The target is holo-[acyl-carrier-protein] synthase from a Nitrospirota bacterium.

Target sequence: MILGVGVDIVSNQRIEEAVQTFDAFLERIYTKDEIAYCYKRAKPYPSLAARFAAKEAMIKAIPSCEAIPMTEIEVVVEDNGQPSIQPGKTLKEELDKAGATAVHLSISHEKSYSVAYIVIEKTG

Starting nanobody binder, numbered sequentially: QVQLQESGGGLVQAGGSLRLSCAASGRTFSRLTMGWFRKAPGKEREFVAAITGFGGFTYYADSVKGRFAFSRDNAKNTVYLQMNSLKPEDTAVYYCVAEDSSFGPARSESDYDYWGQGTQVTVSS

The two are predicted to dock like this:
Amino acid sequence: MILGVGVDIVSNQRIEEAVQTFDAFLERIYTKDEIAYCYKRAKPYPSLAARFAAKEAMIKAIPSCEAIPMTEIEVVVEDNGQPSIQPGKTLKEELDKAGATAVHLSISHEKSYSVAYIVIEKTG
Amino acid sequence: QVQLQESGGGLVQAGGSLRLSCAASGRTFSRLTMGWFRKAPGKEREFVAAITGFGGFTYYADSVKGRFAFSRDNAKNTVYLQMNSLKPEDTAVYYCVAEDSSFGPARSESDYDYWGQGTQVTVSS
Repeated sequence: MILGVGVDIVSNQRIEEAVQTFDAFLERIYTKDEIAYCYKRAKPYPSLAARFAAKEAMIKAIPSCEAIPMTEIEVVVEDNGQPSIQPGKTLKEELDKAGATAVHLSISHEKSYSVAYIVIEKTG
Repeated sequence: QVQLQESGGGLVQAGGSLRLSCAASGRTFSRLTMGWFRKAPGKEREFVAAITGFGGFTYYADSVKGRFAFSRDNAKNTVYLQMNSLKPEDTAVYYCVAEDSSFGPARSESDYDYWGQGTQVTVSS
């Protein structure tokens, strides 16, 4: 059973502008591991934008998570290259309260935009 | 749909302080970037300040940086612009504005989808 879905699209350029404009933008939005992963690339902004989109999509899928810090919604990349959500403590509690049994993440991006899609399900 | 209502304008002496408020109606307030523009007589509207939805990052026009402080209260769907050390050059109609993007950094009039009716601030010398 689908508990929620969320999608978000983020401009790579506007993420770059935000990083350049706001002190501590990276640290307040992303975990240290997310930052390290993104900055291994020559241009980190598509990867940063995709992760921002994933965090937004997660909140859209379960609106009760709106108050949760963005760092709680961590995107990790598995050994096979697939992205997934690794929830922080507070997000895990909200997911458990909702009865969620799986969180699915898909990410796509091109030169200008990044998109993330979240599906949350409950199984019997 | 977002509707914005400014309050707190008035007359104040140079060097004084004033706090503007803007109440927003509508869902998704906490995900909006909120801002202020101002229109002085004989000048074009100009960006004053904004605060992002996620992260609560503030950014300011150079002319007000260090004197104005922007904050938001998501529980009350309201933003506040604390204006200190006011100068006669700050005299203007101040417009509360909003855009659907949660992370800014929008500074152009065309970036902001929602506009209030404005509140007059007059700074006497």

All structures and binding outcomes described here are computed predictions rather than measurements.

## Step 1: Phe57 and Arg107

The binder receives p.Phe57Leu in CDR2 and p.Arg107Tyr in CDR3. Phe57 lies against the target's Phe22, Ala24, Phe25 and Arg28, while Arg107 only grazes target Thr21. The variant ranks worse than the starting design, which remains the template for further swaps. No reliable binding mode emerges. Losing the well-packed ring is a plausible cause, but the two effects cannot be separated.

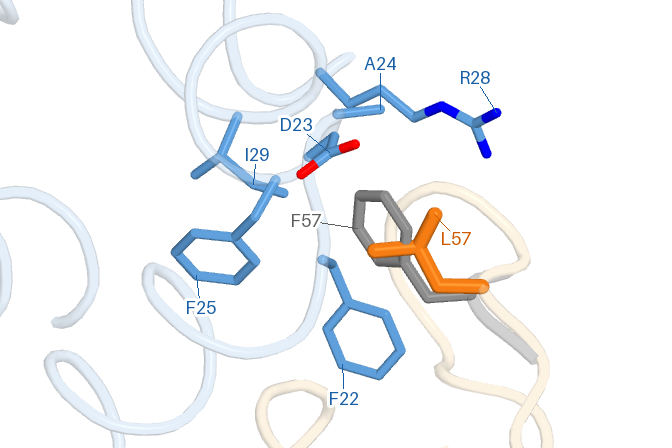
The p.Phe57Leu swap near target Phe22, Phe25 and Arg28, with the old side chain in gray, the new one in orange and target residues in blue. Only one of the repeated predictions is pictured each time, with dashes for its possible hydrogen bonds; the text follows the consensus of the predictions, so the two can differ.

## Step 2: Tyr59 and Gly104

This step pairs p.Tyr59Leu in CDR2 with p.Gly104Lys in CDR3. Tyr59 rests on target Phe22, and the Gly104 backbone hydrogen-bonds to target Arg14. The pair ranks worse and is dropped. The binder's placement becomes uncertain. Lysine would bring bulk and positive charge close to Arg14, although the missing tyrosine ring could also matter.

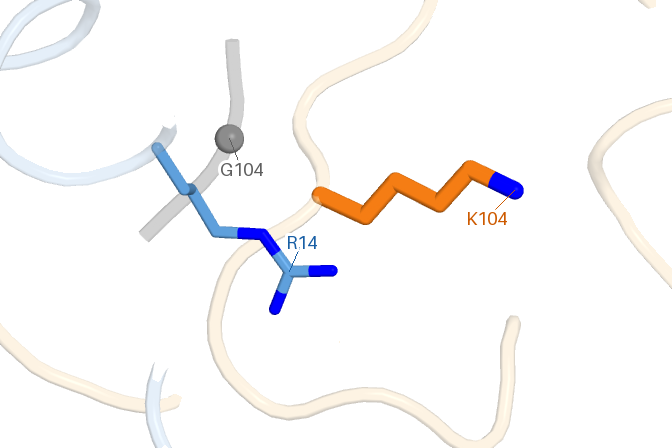
The p.Gly104Lys swap beside target Arg14.

## Step 3: Pro105

In CDR3, p.Pro105Gln replaces a proline that touches Glu17 and Ala18 on a target helix, along with nearby Phe22. A worse ranking follows, so proline stays. The complex cannot be modelled with confidence. Proline both restrains the backbone and offers a compact nonpolar surface, and a flexible, polar glutamine probably replaces neither function.

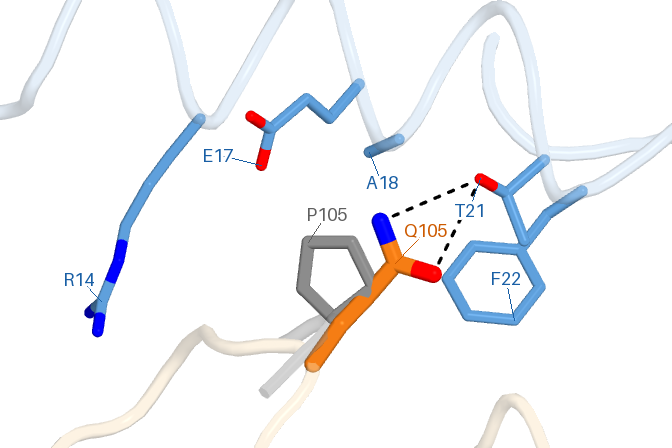
The p.Pro105Gln swap near target Glu17, Ala18 and Phe22.

## Step 4: Arg31

The CDR1 swap p.Arg31Trp alters a residue that forms a salt bridge with target Glu56 and contacts Glu66 and the like-charged Lys60. It ranks worse and is discarded. Trp31 touches only Lys60, and the CDR3 contacts shift as well. The salt bridge and Glu66 contact appear to be worth more than any relief from repulsion by Lys60.

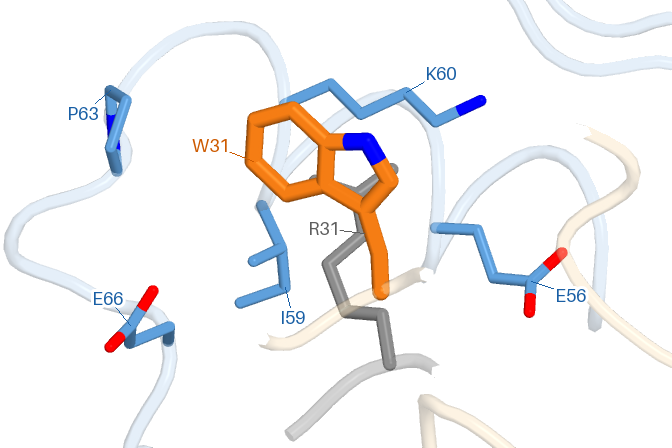
The p.Arg31Trp swap near target Glu56, Lys60 and Glu66.

## Step 5: Pro105

With p.Pro105Arg, a long cationic side chain replaces the binder proline lying on target Glu17, Ala18 and Phe22. The design ranks far worse, leaving the template unchanged. No dependable pose is found. Arginine could in principle pair with Glu17, but it lacks proline's rigidity and may be repelled by target Arg14.

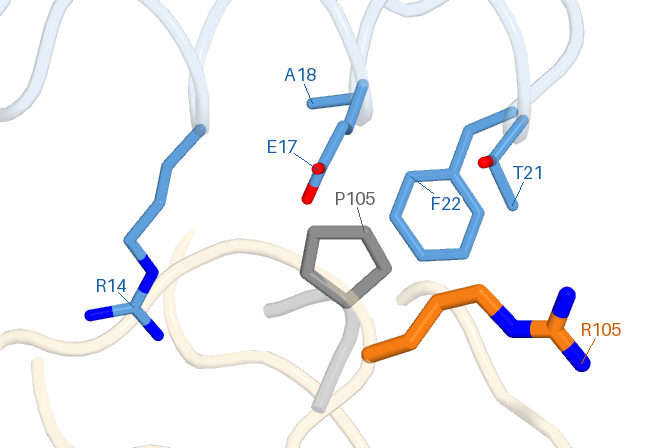
The p.Pro105Arg swap near target Arg14, Glu17 and Phe22.

## Step 6: Phe103

The swap p.Phe103Val shrinks a CDR3 side chain that sits among the target's Val10, Arg14, Ile15 and Phe52. This variant ranks better and becomes the template. Val103 gives up Val10 but keeps the other partners, and binder Asp111 gains a salt bridge to Arg14. A compact, branched side chain may fill this largely nonpolar site while letting the loop settle more comfortably.

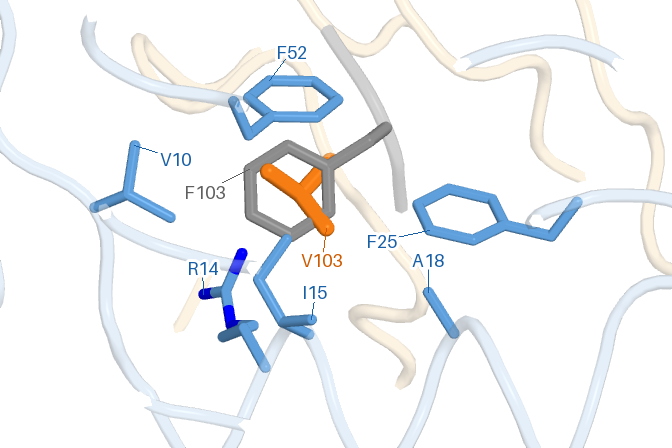
The p.Phe103Val swap among target Val10, Arg14, Ile15 and Phe52.

## Step 7: Gly104

Next, p.Gly104Asn changes a CDR3 glycine that in this template only brushes target Arg14. The result ranks far worse and is set aside. The binder has no well-defined placement. Because glycine makes so little contact here, its value probably lies in its small size or in backbone angles that other residues adopt less easily.

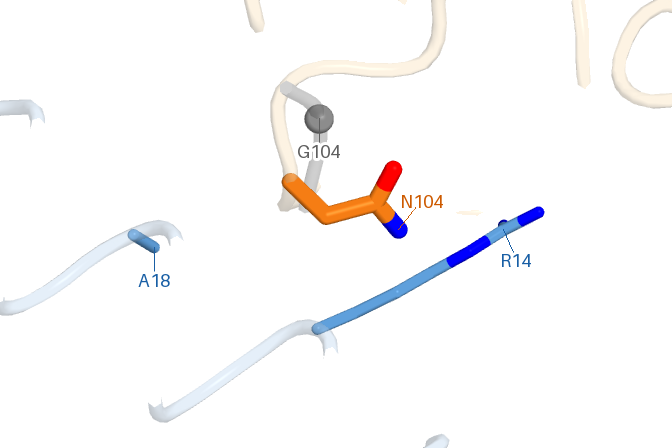
The p.Gly104Asn swap near target Arg14 and Ala18.

## Step 8: Phe54

In CDR2, p.Phe54Trp enlarges a ring that now contacts target Ile29, Phe52, Glu56, Ile59 and Met70. The ranking is essentially unchanged, and the template keeps phenylalanine. Trp54 lies instead against target Phe22, Phe25 and Phe52. Binder Val103 gains contact with Phe25 and a backbone hydrogen bond to Arg14, while binder Ser102 loses its hydrogen bond to Glu56. The gains and losses seem to cancel.

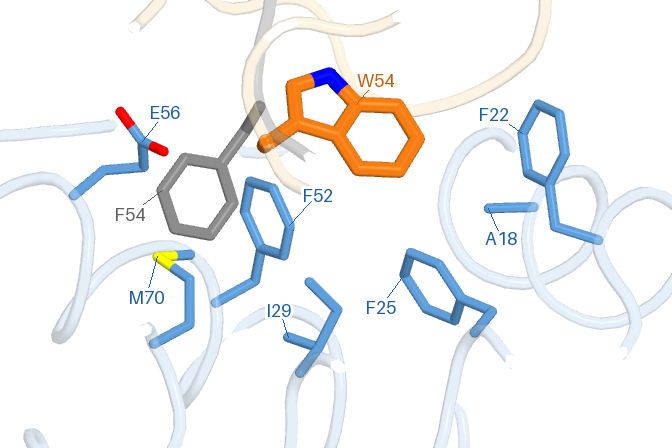
The p.Phe54Trp swap near target Phe22, Phe25 and Phe52.

## Step 9: Pro105

The swap p.Pro105Tyr puts an aromatic ring where the binder's proline meets target Glu17, Ala18 and Phe22. It ranks worse, and proline is retained. Tyr105 touches Thr21 and Phe22 but leaves Glu17 and Ala18. At target Arg14, a backbone hydrogen bond from Val103 appears and the Asp111 salt bridge disappears. The ring apparently cannot reproduce proline's close fit against the helix.

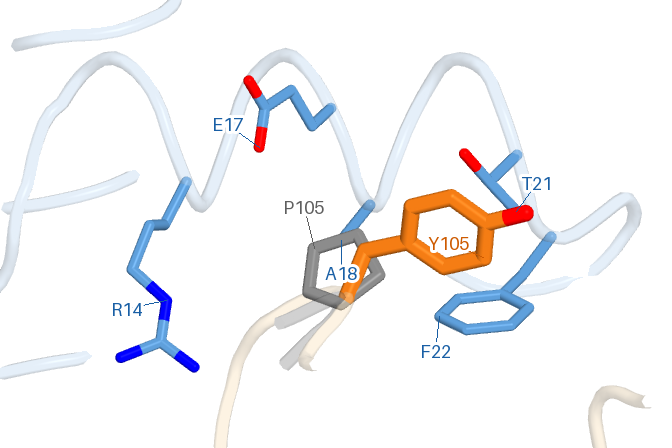
The p.Pro105Tyr swap near target Glu17, Thr21 and Phe22.

## Step 10: Phe54

Here p.Phe54Tyr adds a hydroxyl to the CDR2 ring that touches target Ile29, Phe52, Glu56, Ile59 and Met70. The design ranks better and is carried forward. Tyr54 packs against target Phe22, Phe25, Ile29 and Phe52, and binder Val103 gains Phe25 and a backbone hydrogen bond to Arg14. The salt bridges from binder Glu99 and Asp111 to Arg14 are lost, as is the Ser102 bond to Glu56.

Tryptophan makes a similar move without benefit, so reaching the phenylalanines is not the whole explanation. The smaller tyrosine may fit among them more easily.

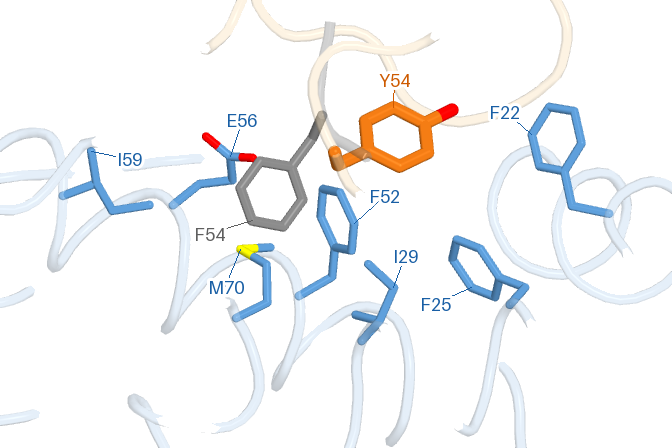
The p.Phe54Tyr swap among target Phe22, Phe25, Ile29 and Phe52.

## Step 11: Pro105

With p.Pro105Gly, the binder gives up a ring that currently contacts target Glu17, Thr21 and Phe22. This ranks far worse and is not kept. Gly105 makes no lasting contact, binder Tyr54 loses Phe22, and Val103 loses Phe25. New polar links from binder Glu99 and Ser101 to target Arg14 do not compensate. Proline may therefore hold its neighbors in position as well as packing in its own right.

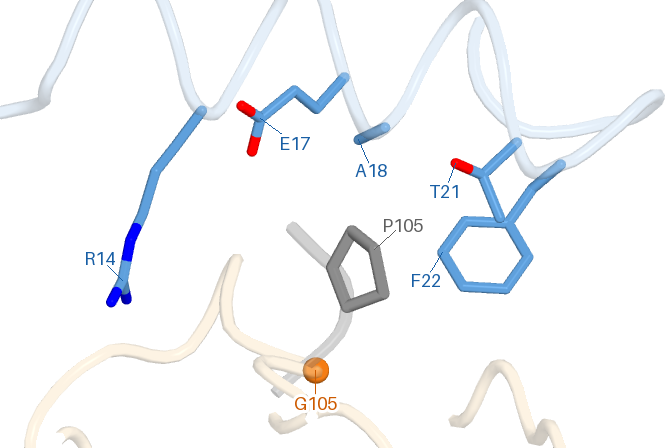
The p.Pro105Gly swap near target Glu17, Thr21 and Phe22.

## Step 12: Tyr59 and Val103

This step combines p.Tyr59Trp and p.Val103Trp. Binder Tyr59 touches target Phe22, while Val103 contacts Arg14, Ile15, Phe25 and Phe52 and bonds to Arg14 through its backbone. Together they rank far worse, and the template stands. Trp59 keeps Phe22, but Trp103 loses Arg14. Binder Thr52 leaves Phe22, and Tyr54 shifts from Phe22 and Phe25 toward Glu56, Ile59 and Met70. Crowding is likely, though neither tryptophan can be blamed individually.

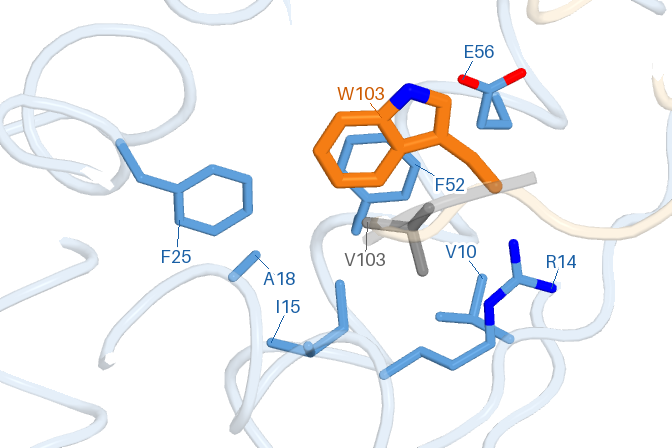
The p.Val103Trp swap near target Arg14, Ile15, Phe25 and Phe52.

## Step 13: Ser102 and Ala106

The CDR3 swaps p.Ser102Lys and p.Ala106Val change residues that each make only marginal contact with target Arg14. The pair ranks better, and both enter the template. The new side chains remain just as peripheral. Binder Asp111 regains its salt bridge to Arg14, while Val103 loses its backbone hydrogen bond there. The contacts do not clearly explain the improvement, and neither swap can be credited alone.

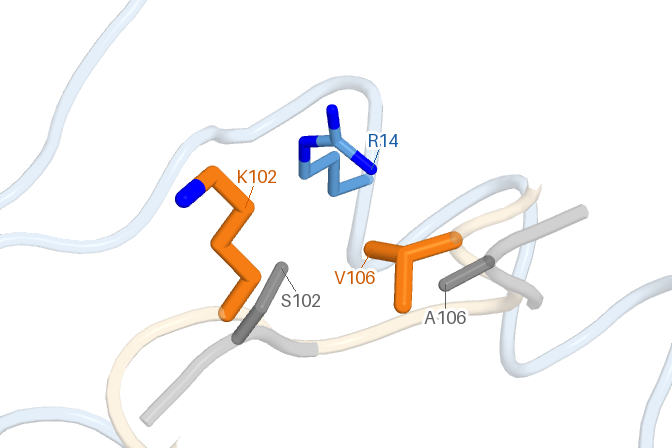
The p.Ser102Lys and p.Ala106Val swaps near target Arg14.

## Step 14: Phe57 and Tyr59

CDR2 receives p.Phe57His and p.Tyr59Leu. Phe57 covers target Phe22, Ala24, Phe25 and Arg28, and Tyr59 also leans on Phe22. The combination ranks far worse and is abandoned. His57 trades Ala24 for Ile29, and Leu59 touches Thr21 and Phe22. Despite some new contacts elsewhere, binder Tyr54 loses Phe22, and Pro105 loses Glu17 and Thr21. A more polar ring and a nonaromatic neighbor may together suit this hydrophobic patch less well.

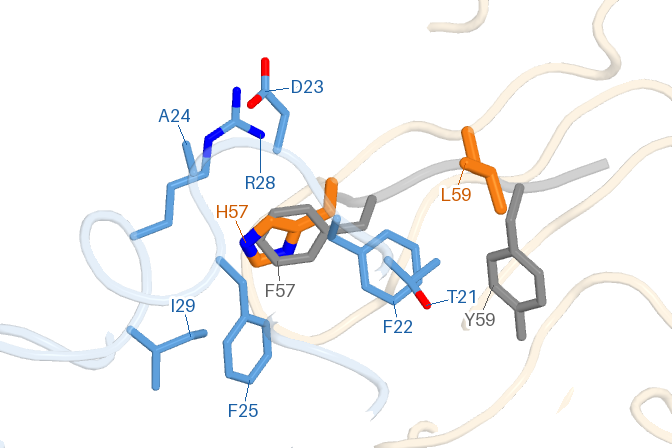
The p.Phe57His and p.Tyr59Leu swaps near target Thr21, Phe22, Phe25 and Arg28.

## Step 15: Thr33

The swap p.Thr33Ser removes a methyl group from a CDR1 residue with no persistent target contact. The variant ranks better and takes over as the template. Ser33 also stays clear of the target, but the backbones of binder Val103 and Pro105 gain hydrogen bonds to Arg14 as the Asp111 salt bridge is lost. The effect is presumably indirect, perhaps through extra room for CDR3.

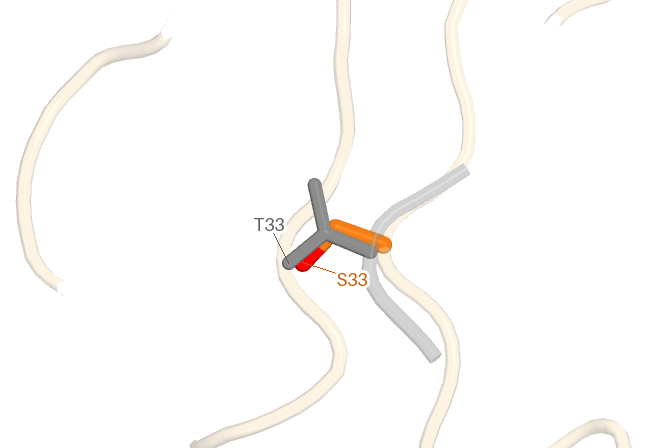
The p.Thr33Ser swap, with no target residue close enough to be drawn.

## Step 16: Gly104

In p.Gly104Trp, the largest side chain replaces a binder glycine whose backbone hydrogen-bonds to target Arg14. The ranking is far worse, so glycine remains. As with asparagine, no trustworthy pose is obtained. The shared outcome for such different residues suggests that this part of the loop has little room for a side chain or needs glycine's backbone freedom.

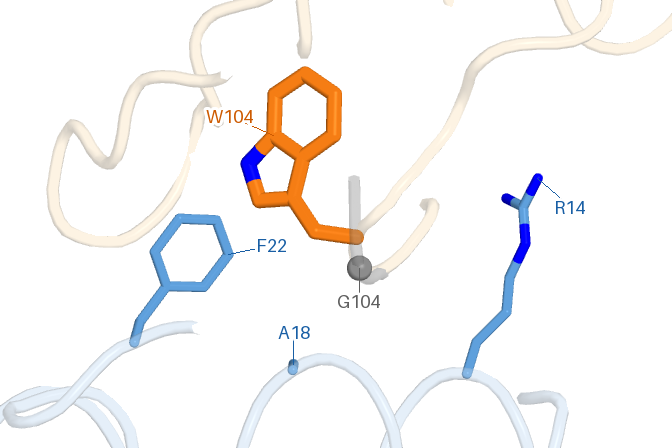
The p.Gly104Trp swap near target Arg14, Ala18 and Phe22.

## Step 17: Phe57

The swap p.Phe57Ile replaces the CDR2 ring spanning target Phe22, Ala24, Phe25, Arg28 and Ile29. It ranks far worse than the template and is dropped. Ile57 reaches only Phe22 and Phe25, and binder Tyr54 exchanges Phe22 for Ile29. Hydrophobicity alone seems insufficient. Together with the paired leucine and histidine variants, this suggests a need for a broad, flat, nonpolar ring.

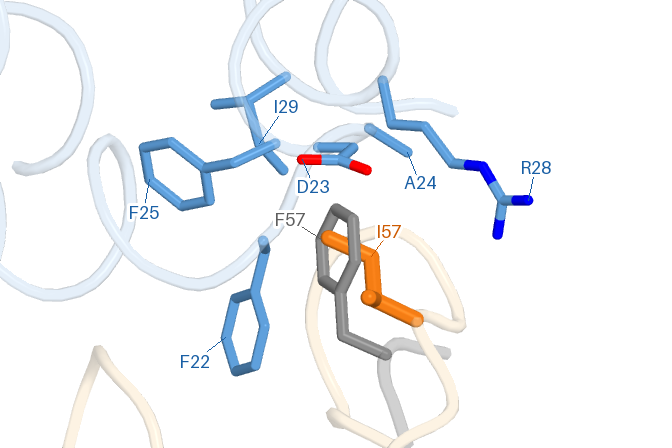
The p.Phe57Ile swap near target Phe22, Ala24, Phe25, Arg28 and Ile29.

## Step 18: Gly56

In CDR2, p.Gly56Arg adds a long charged side chain where glycine only skims target Arg28. The design ranks far worse, and the template is kept. Binder Arg56 bonds to Arg28 through its backbone, touches Met70 and forms a salt bridge with target Glu56. However, binder Arg31 loses both Glu56 and Glu66, and Tyr54 moves from Phe22 toward Ile59 and Glu66. The new arginine appears to displace an existing salt bridge while disturbing the aromatic packing.

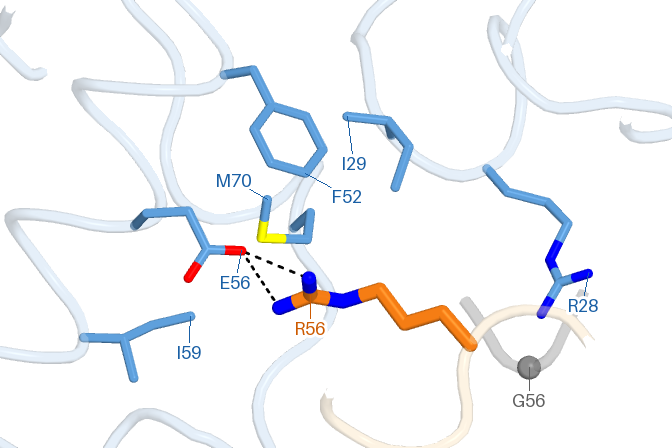
The p.Gly56Arg swap near target Arg28, Glu56 and Met70.

## The final design and the target's preferences

The best design is the template from step 15, carrying p.Thr33Ser, p.Phe54Tyr, p.Ser102Lys, p.Phe103Val and p.Ala106Val. It ranks far better than the starting design, and its interface is predicted with confidence.

Final sequence: QVQLQESGGGLVQAGGSLRLSCAASGRTFSRLSMGWFRKAPGKEREFVAAITGYGGFTYYADSVKGRFAFSRDNAKNTVYLQMNSLKPEDTAVYYCVAEDSKVGPVRSESDYDYWGQGTQVTVSS

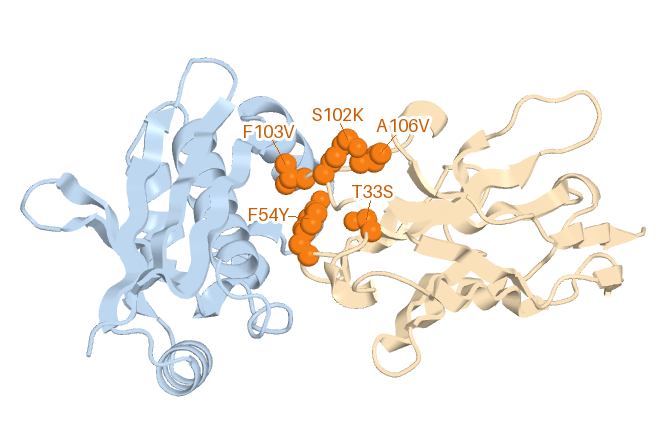
The whole final complex, with the target in pale blue, the binder in pale orange and side chains that differ from the start as orange spheres.

The predictions favor aromatic packing around the target's Phe22, Phe25 and Phe52. Binder position 54 does best with tyrosine and position 57 with phenylalanine. Thr52 and Tyr59 also cover Phe22, although Tyr59 is never changed alone, and the Gly55 backbone bonds to target Arg28.

In CDR3, the favored motif is a compact hydrophobic Val103, glycine at 104 and a rigid Pro105, all with backbone hydrogen bonds to target Arg14. In CDR1, arginine is preferred over tryptophan at 31, where it pairs with target Glu56, while binder Thr28 hydrogen-bonds to Glu66. Away from the main contacts, Ser33 and the Lys102 and Val106 pair are favored for less certain reasons.

The predictions argue against replacing Gly104, Pro105 or Phe57, placing a large ring at 103, or adding an arginine at binder position 56 that competes with Arg31. Extra salt bridges do not appear to repay the loss of close packing around target Phe22.